The target is the MTTase N-terminal domain of tRNA-2-methylthio-N(6)-dimethylallyladenosine synthase from Chloroflexus aurantiacus.

Target sequence: RRYYVWTVGCQMNISDSERLEAALQGVGYSPATRPEDASFIVLNSCSVRASAEERILGKLGELVRVKRQHPDTRIVLWGCMVGPNNRSIFADQLPMVDHFVSPSAVDEVVALAPNPIY

Starting minibinder: SEEYDKYINYAELDALFAGDEAARARVRRGARHLAARLLGMGASAEEIKRRVRLYMRVFKDWVDFQKERQ

All structures and binding changes here are computed rather than measured, and reflect how a structure prediction model rates each variant's interface.

## Step 1

What do R37Y on helix 3 and R51K and D61K on helix 4 do to the starting binder?

Predicted affinity is much lower, so the start remains the running best. The original arginines form salt bridges with target E53 and E54, while binder D61 grazes target R68. The variant cannot be placed reliably, but a lost bridge to E53 or repulsion from R68 could contribute.

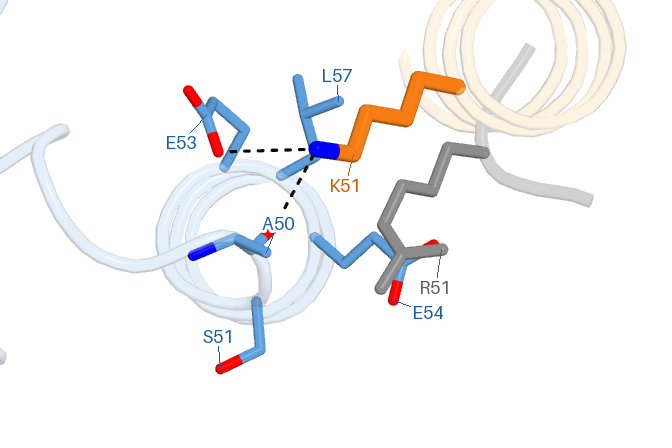
R51K near target A50, E53 and E54, with the old side chain gray, the new one orange and target residues blue. Only one of the repeated predictions is pictured each time, with dashes for its possible hydrogen bonds; the description keeps to bonds found in a majority of the models.

## Step 2

How does the binder fare with D61E and F65Y, both on helix 4?

Predicted affinity is higher, and both changes enter the running best. The longer glutamate reaches a salt bridge with target R65 and makes a backbone hydrogen bond to target R68. Tyrosine keeps the ring's packing against target K67 and R68 and adds a hydrogen bond to the K67 backbone. Either change could be responsible.

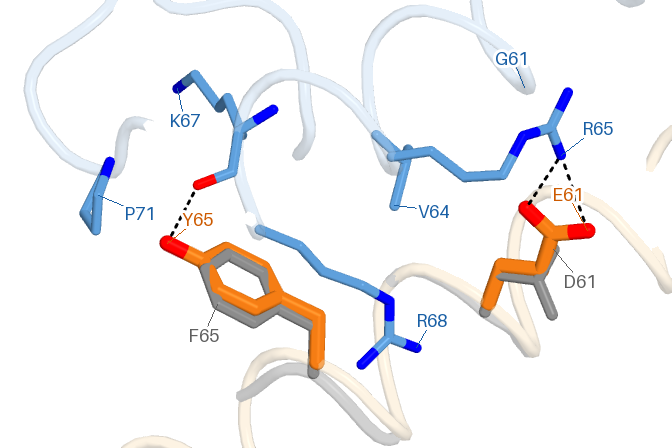
D61E and F65Y beside target R65, K67 and R68.

## Step 3

What follows from R37K together with E68R, near the end of helix 4?

The pair gives much lower predicted affinity and is dropped. Lysine keeps the salt bridge to target E53 but loses arginine's packing against target F90. E68R replaces a salt bridge to target R68 with neighboring positive charges, a likely source of repulsion.

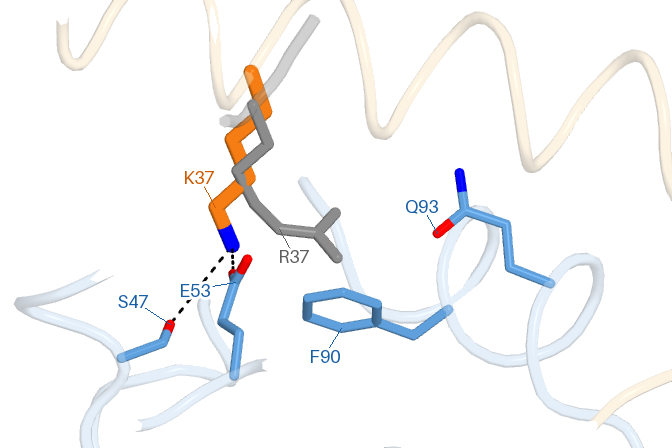
R37K with target E53, F90 and Q93.

## Step 4

What if helix 4 takes D64G and E68H?

Predicted affinity is far lower, and neither is kept. Histidine rests against target R68 without glutamate's salt bridge. Glycine gives up only a glancing contact with that arginine, though its flexibility may also weaken the helix.

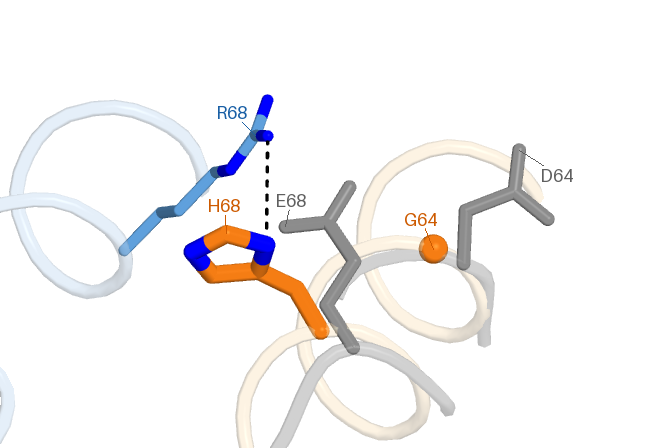
D64G and E68H near target R68.

## Step 5

How do R26M on helix 3 and L54K and Y55E on helix 4 play out?

They leave predicted affinity much lower and are discarded. In the running best, binder R26 pairs with target D92, while binder L54 and Y55 cover target L57. The variant's placement is uncertain, but surrounding that hydrophobic leucine with charges is plausibly costly.

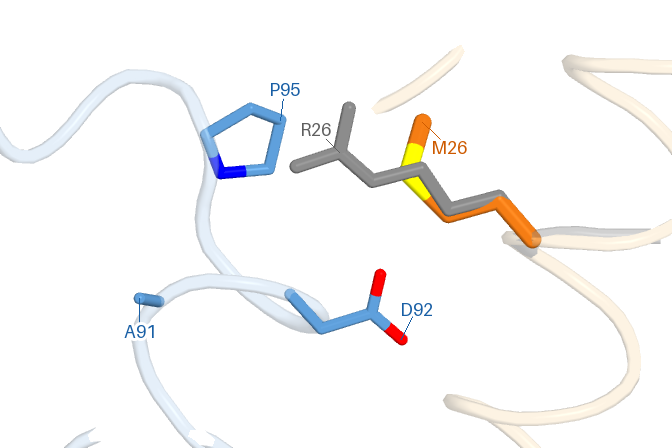
R26M laid onto the earlier design's pose, near target A91, D92 and P95.

## Step 6

What happens with the smaller side chains of R26H and Y65A?

Predicted affinity is about the same, so the running best stands. Histidine hydrogen-bonds to target D92 in place of arginine's salt bridge. Alanine loses the contacts with target K67 but still touches target R68, suggesting that neither large side chain is essential.

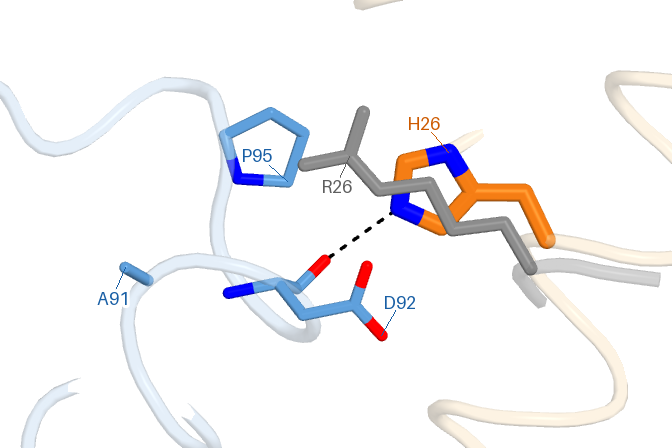
R26H beside target A91, D92 and P95.

## Step 7

What comes of G30Q and R37Y on helix 3, combined with E61I?

The result is much lower predicted affinity, and the set is rejected. Glutamine hydrogen-bonds to the backbone of target D92, but tyrosine only brushes target E53, and isoleucine lies against target V64 and R65. Losing the salt bridges to E53 and R65 may outweigh the new contacts.

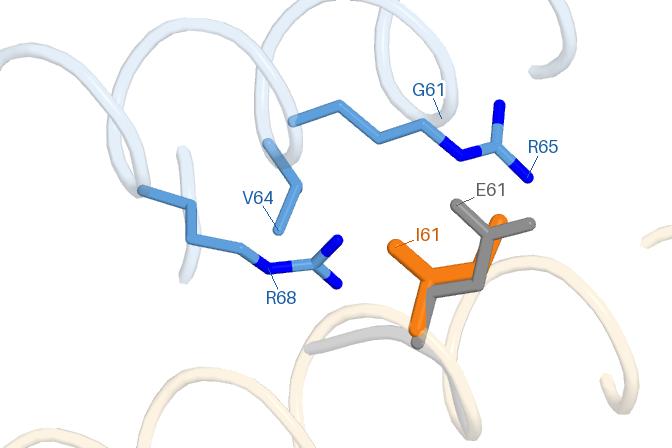
E61I among target V64, R65 and R68.

## Step 8

How does the binder respond to R37H and M41F on helix 3, plus F59L on helix 4?

Predicted affinity hardly moves, and the running best is retained. Histidine holds target E53 through a hydrogen bond instead of a salt bridge. Phenylalanine touches only target V48, where methionine also reaches R49, A50 and E53. Leucine keeps target P95 and adds M96, so gains and losses may balance.

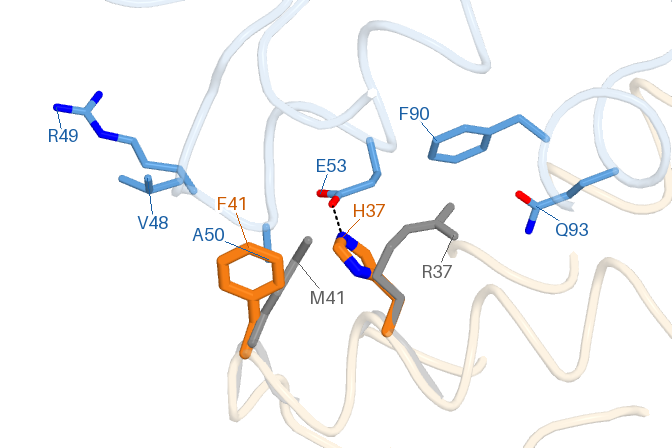
M41F and R37H with target V48, R49, E53 and F90.

## Step 9

What is the effect of the neighboring changes L54K and Y55F?

Predicted affinity is lower, so both are set aside. Each position still contacts target L57, and lysine gains a salt bridge to target E54. However, phenylalanine lacks the hydroxyl that bonds to the backbone of target Q93, and binder E47 now sits near the like-charged target E54. These costs may exceed the gain.

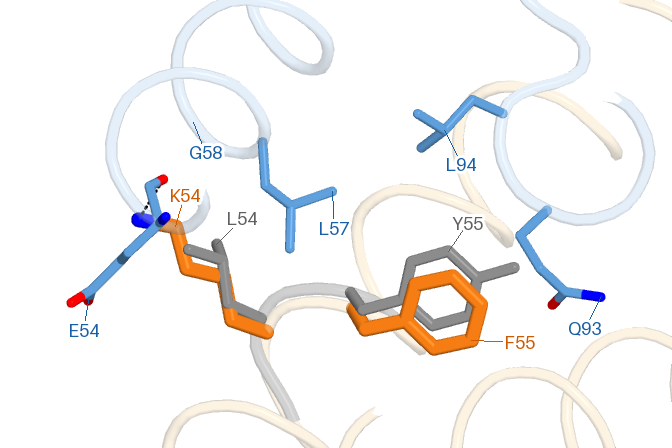
L54K and Y55F near target E54, L57 and Q93.

## Step 10

Where do R26L on helix 3 and R51H and V58Y on helix 4 lead?

They lead to far lower predicted affinity and are not kept. The replaced arginines pair with target D92 and E54, and the valine fits against target L60 and G61. Tyrosine might crowd that spot, though no dependable bound structure is available to show it.

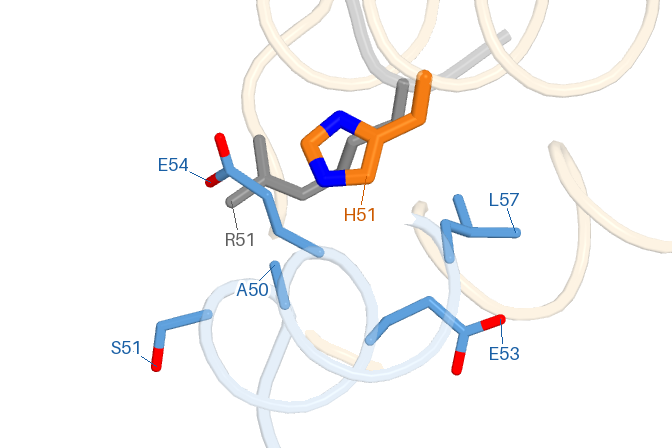
R51H beside target A50, E53 and E54.

## Step 11

What about L38Y on helix 3 with F59K and Y65Q on helix 4?

Predicted affinity is much lower, leaving the running best in place. There, binder L38 meets target A50 and E53, binder F59 meets target P95, and binder Y65 meets target K67 and R68. The variant docks too uncertainly to interpret, although bulk at 38 or charge at 59 could disrupt packing.

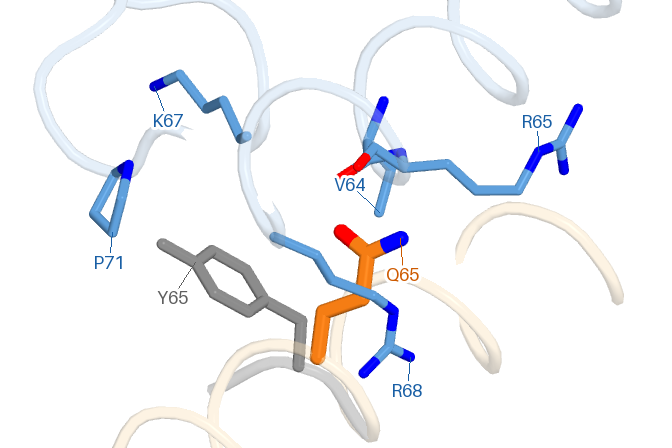
Y65Q laid onto the earlier design's pose, near target K67 and R68.

## Step 12

How do R37E, L54Q and Y55A affect the binder?

With predicted affinity far lower, none is carried forward. No trustworthy placement emerges, but the old contacts suggest reasons: glutamate would face the negative target E53 that arginine attracts, and glutamine and alanine would offer target L57 less hydrophobic cover.

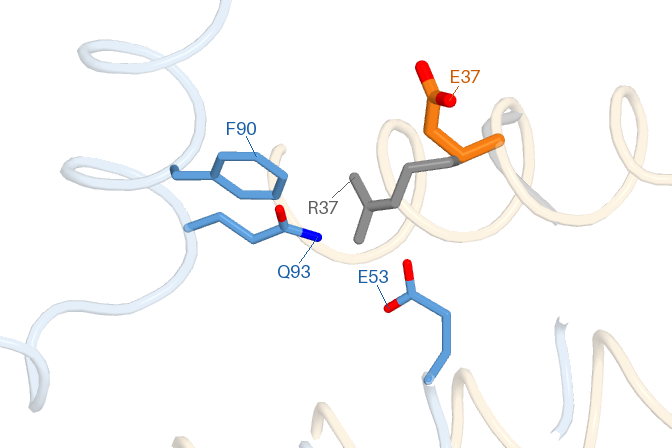
R37E laid onto the earlier design's pose, near target E53, F90 and Q93.

## Step 13

What if Y55F and F59Y move a hydroxyl one turn along helix 4?

Predicted affinity is much lower, and the swap is dropped. Position 55 keeps its packing but loses its hydrogen bond to the backbone of target Q93. The new tyrosine touches target Q93 and P95 without replacing that bond. Together with step 9, this suggests the original hydroxyl matters, though Y55F is never tested alone.

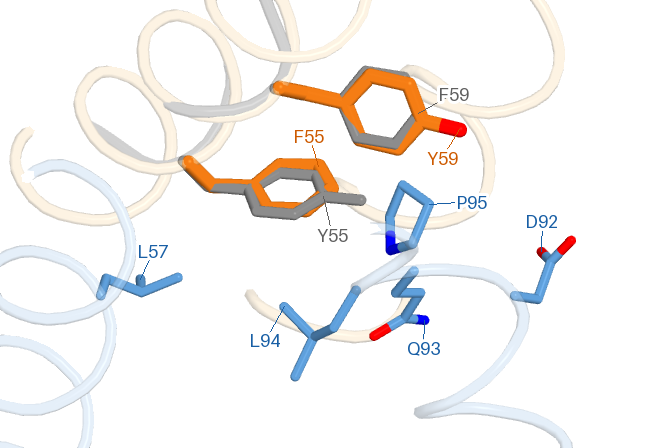
Y55F and F59Y with target L57, Q93 and P95.

## Step 14

What do R51I, Y65F and Q66M, all on helix 4, bring?

They bring higher predicted affinity, and this design becomes the running best. Isoleucine still sits against target A50 and E54, without arginine's salt bridge or hydrogen bond. Phenylalanine keeps the packing against target K67 and R68 but loses tyrosine's hydrogen bond, and position 66 has no lasting target contact before or after. The contacts do not explain the gain.

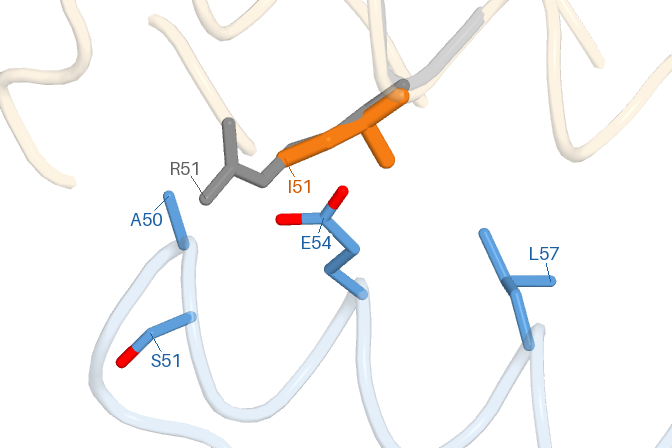
R51I beside target A50, E54 and L57.

## Step 15

How do R50M and F65H on helix 4 turn out?

Predicted affinity ends up much lower, so neither stays. Methionine cannot keep arginine's salt bridge to target E54, and histidine is more polar than the ring lying against target K67 and R68. Since alanine is tolerated at 65 in step 6, the bridge is a reasonable suspect, but the variant's binding geometry is unresolved.

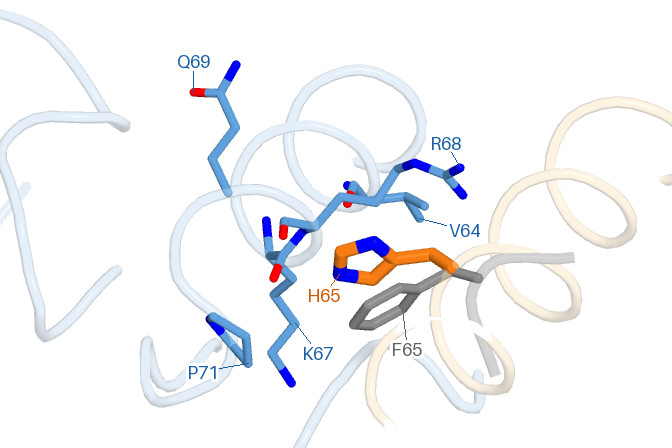
F65H laid onto the earlier design's pose, near target K67 and R68.

## Step 16

What results from R29K on helix 3 with E47M and F59L on helix 4?

Predicted affinity is essentially unchanged, and the changes are not adopted. Lysine only skims target D92, losing arginine's salt bridge. Methionine turns a faint contact with target A50 into packing against A50 and S51, and leucine reaches target M96 as well as P95, perhaps compensating.

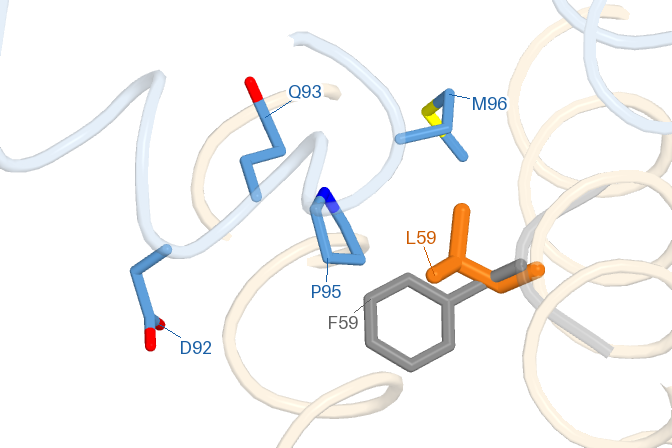
F59L near target P95 and M96.

## What the predictions favor

The overall best design comes from step 14 and has much higher predicted affinity than the start. It carries R51I, D61E and Q66M, with position 65 back to phenylalanine.

Final sequence: SEEYDKYINYAELDALFAGDEAARARVRRGARHLAARLLGMGASAEEIKRIVRLYMRVFKEWVDFMKERQ

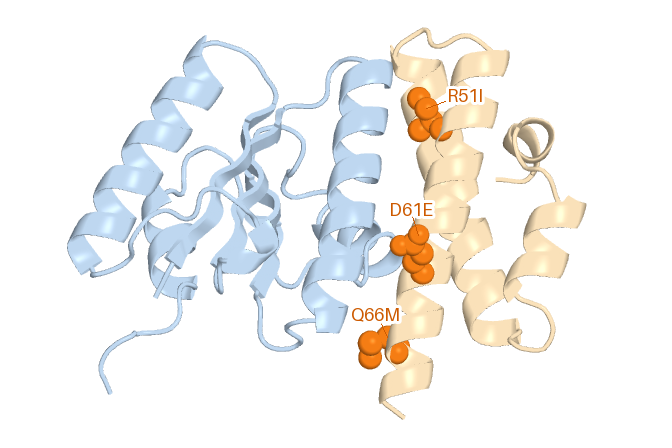
The final complex, with the target pale blue, the binder pale orange and side chains that differ from the start as orange spheres.

The predictions favor a hydrophobic face on binder helix 4: L54 and Y55 against target L57, a compact V58 against target L60 and G61, and F59 and W62 around target P95. Tyrosine seems preferable at 55, where it bonds to the backbone of target Q93. On helix 3, binder L38 and M41 add packing near target E53.

Complementary charges surround this face. Binder R26 and R29 pair with target D92, and binder R37 and R50 with target E53 and E54, while binder E61 and E68 meet target R65 and R68. In the combinations tried, the binder accommodates histidine at 26 or 37, isoleucine at 51 and leucine at 59, so not every salt bridge or ring appears necessary.

Because every step combines changes, single-position lessons remain inferences. The predictions argue against charged residues at binder positions 54, 55 and 59, bulky rings at 38 or 58, tyrosine or glutamate at 37, and giving up the arginine at 50 or the glutamates at 61 and 68.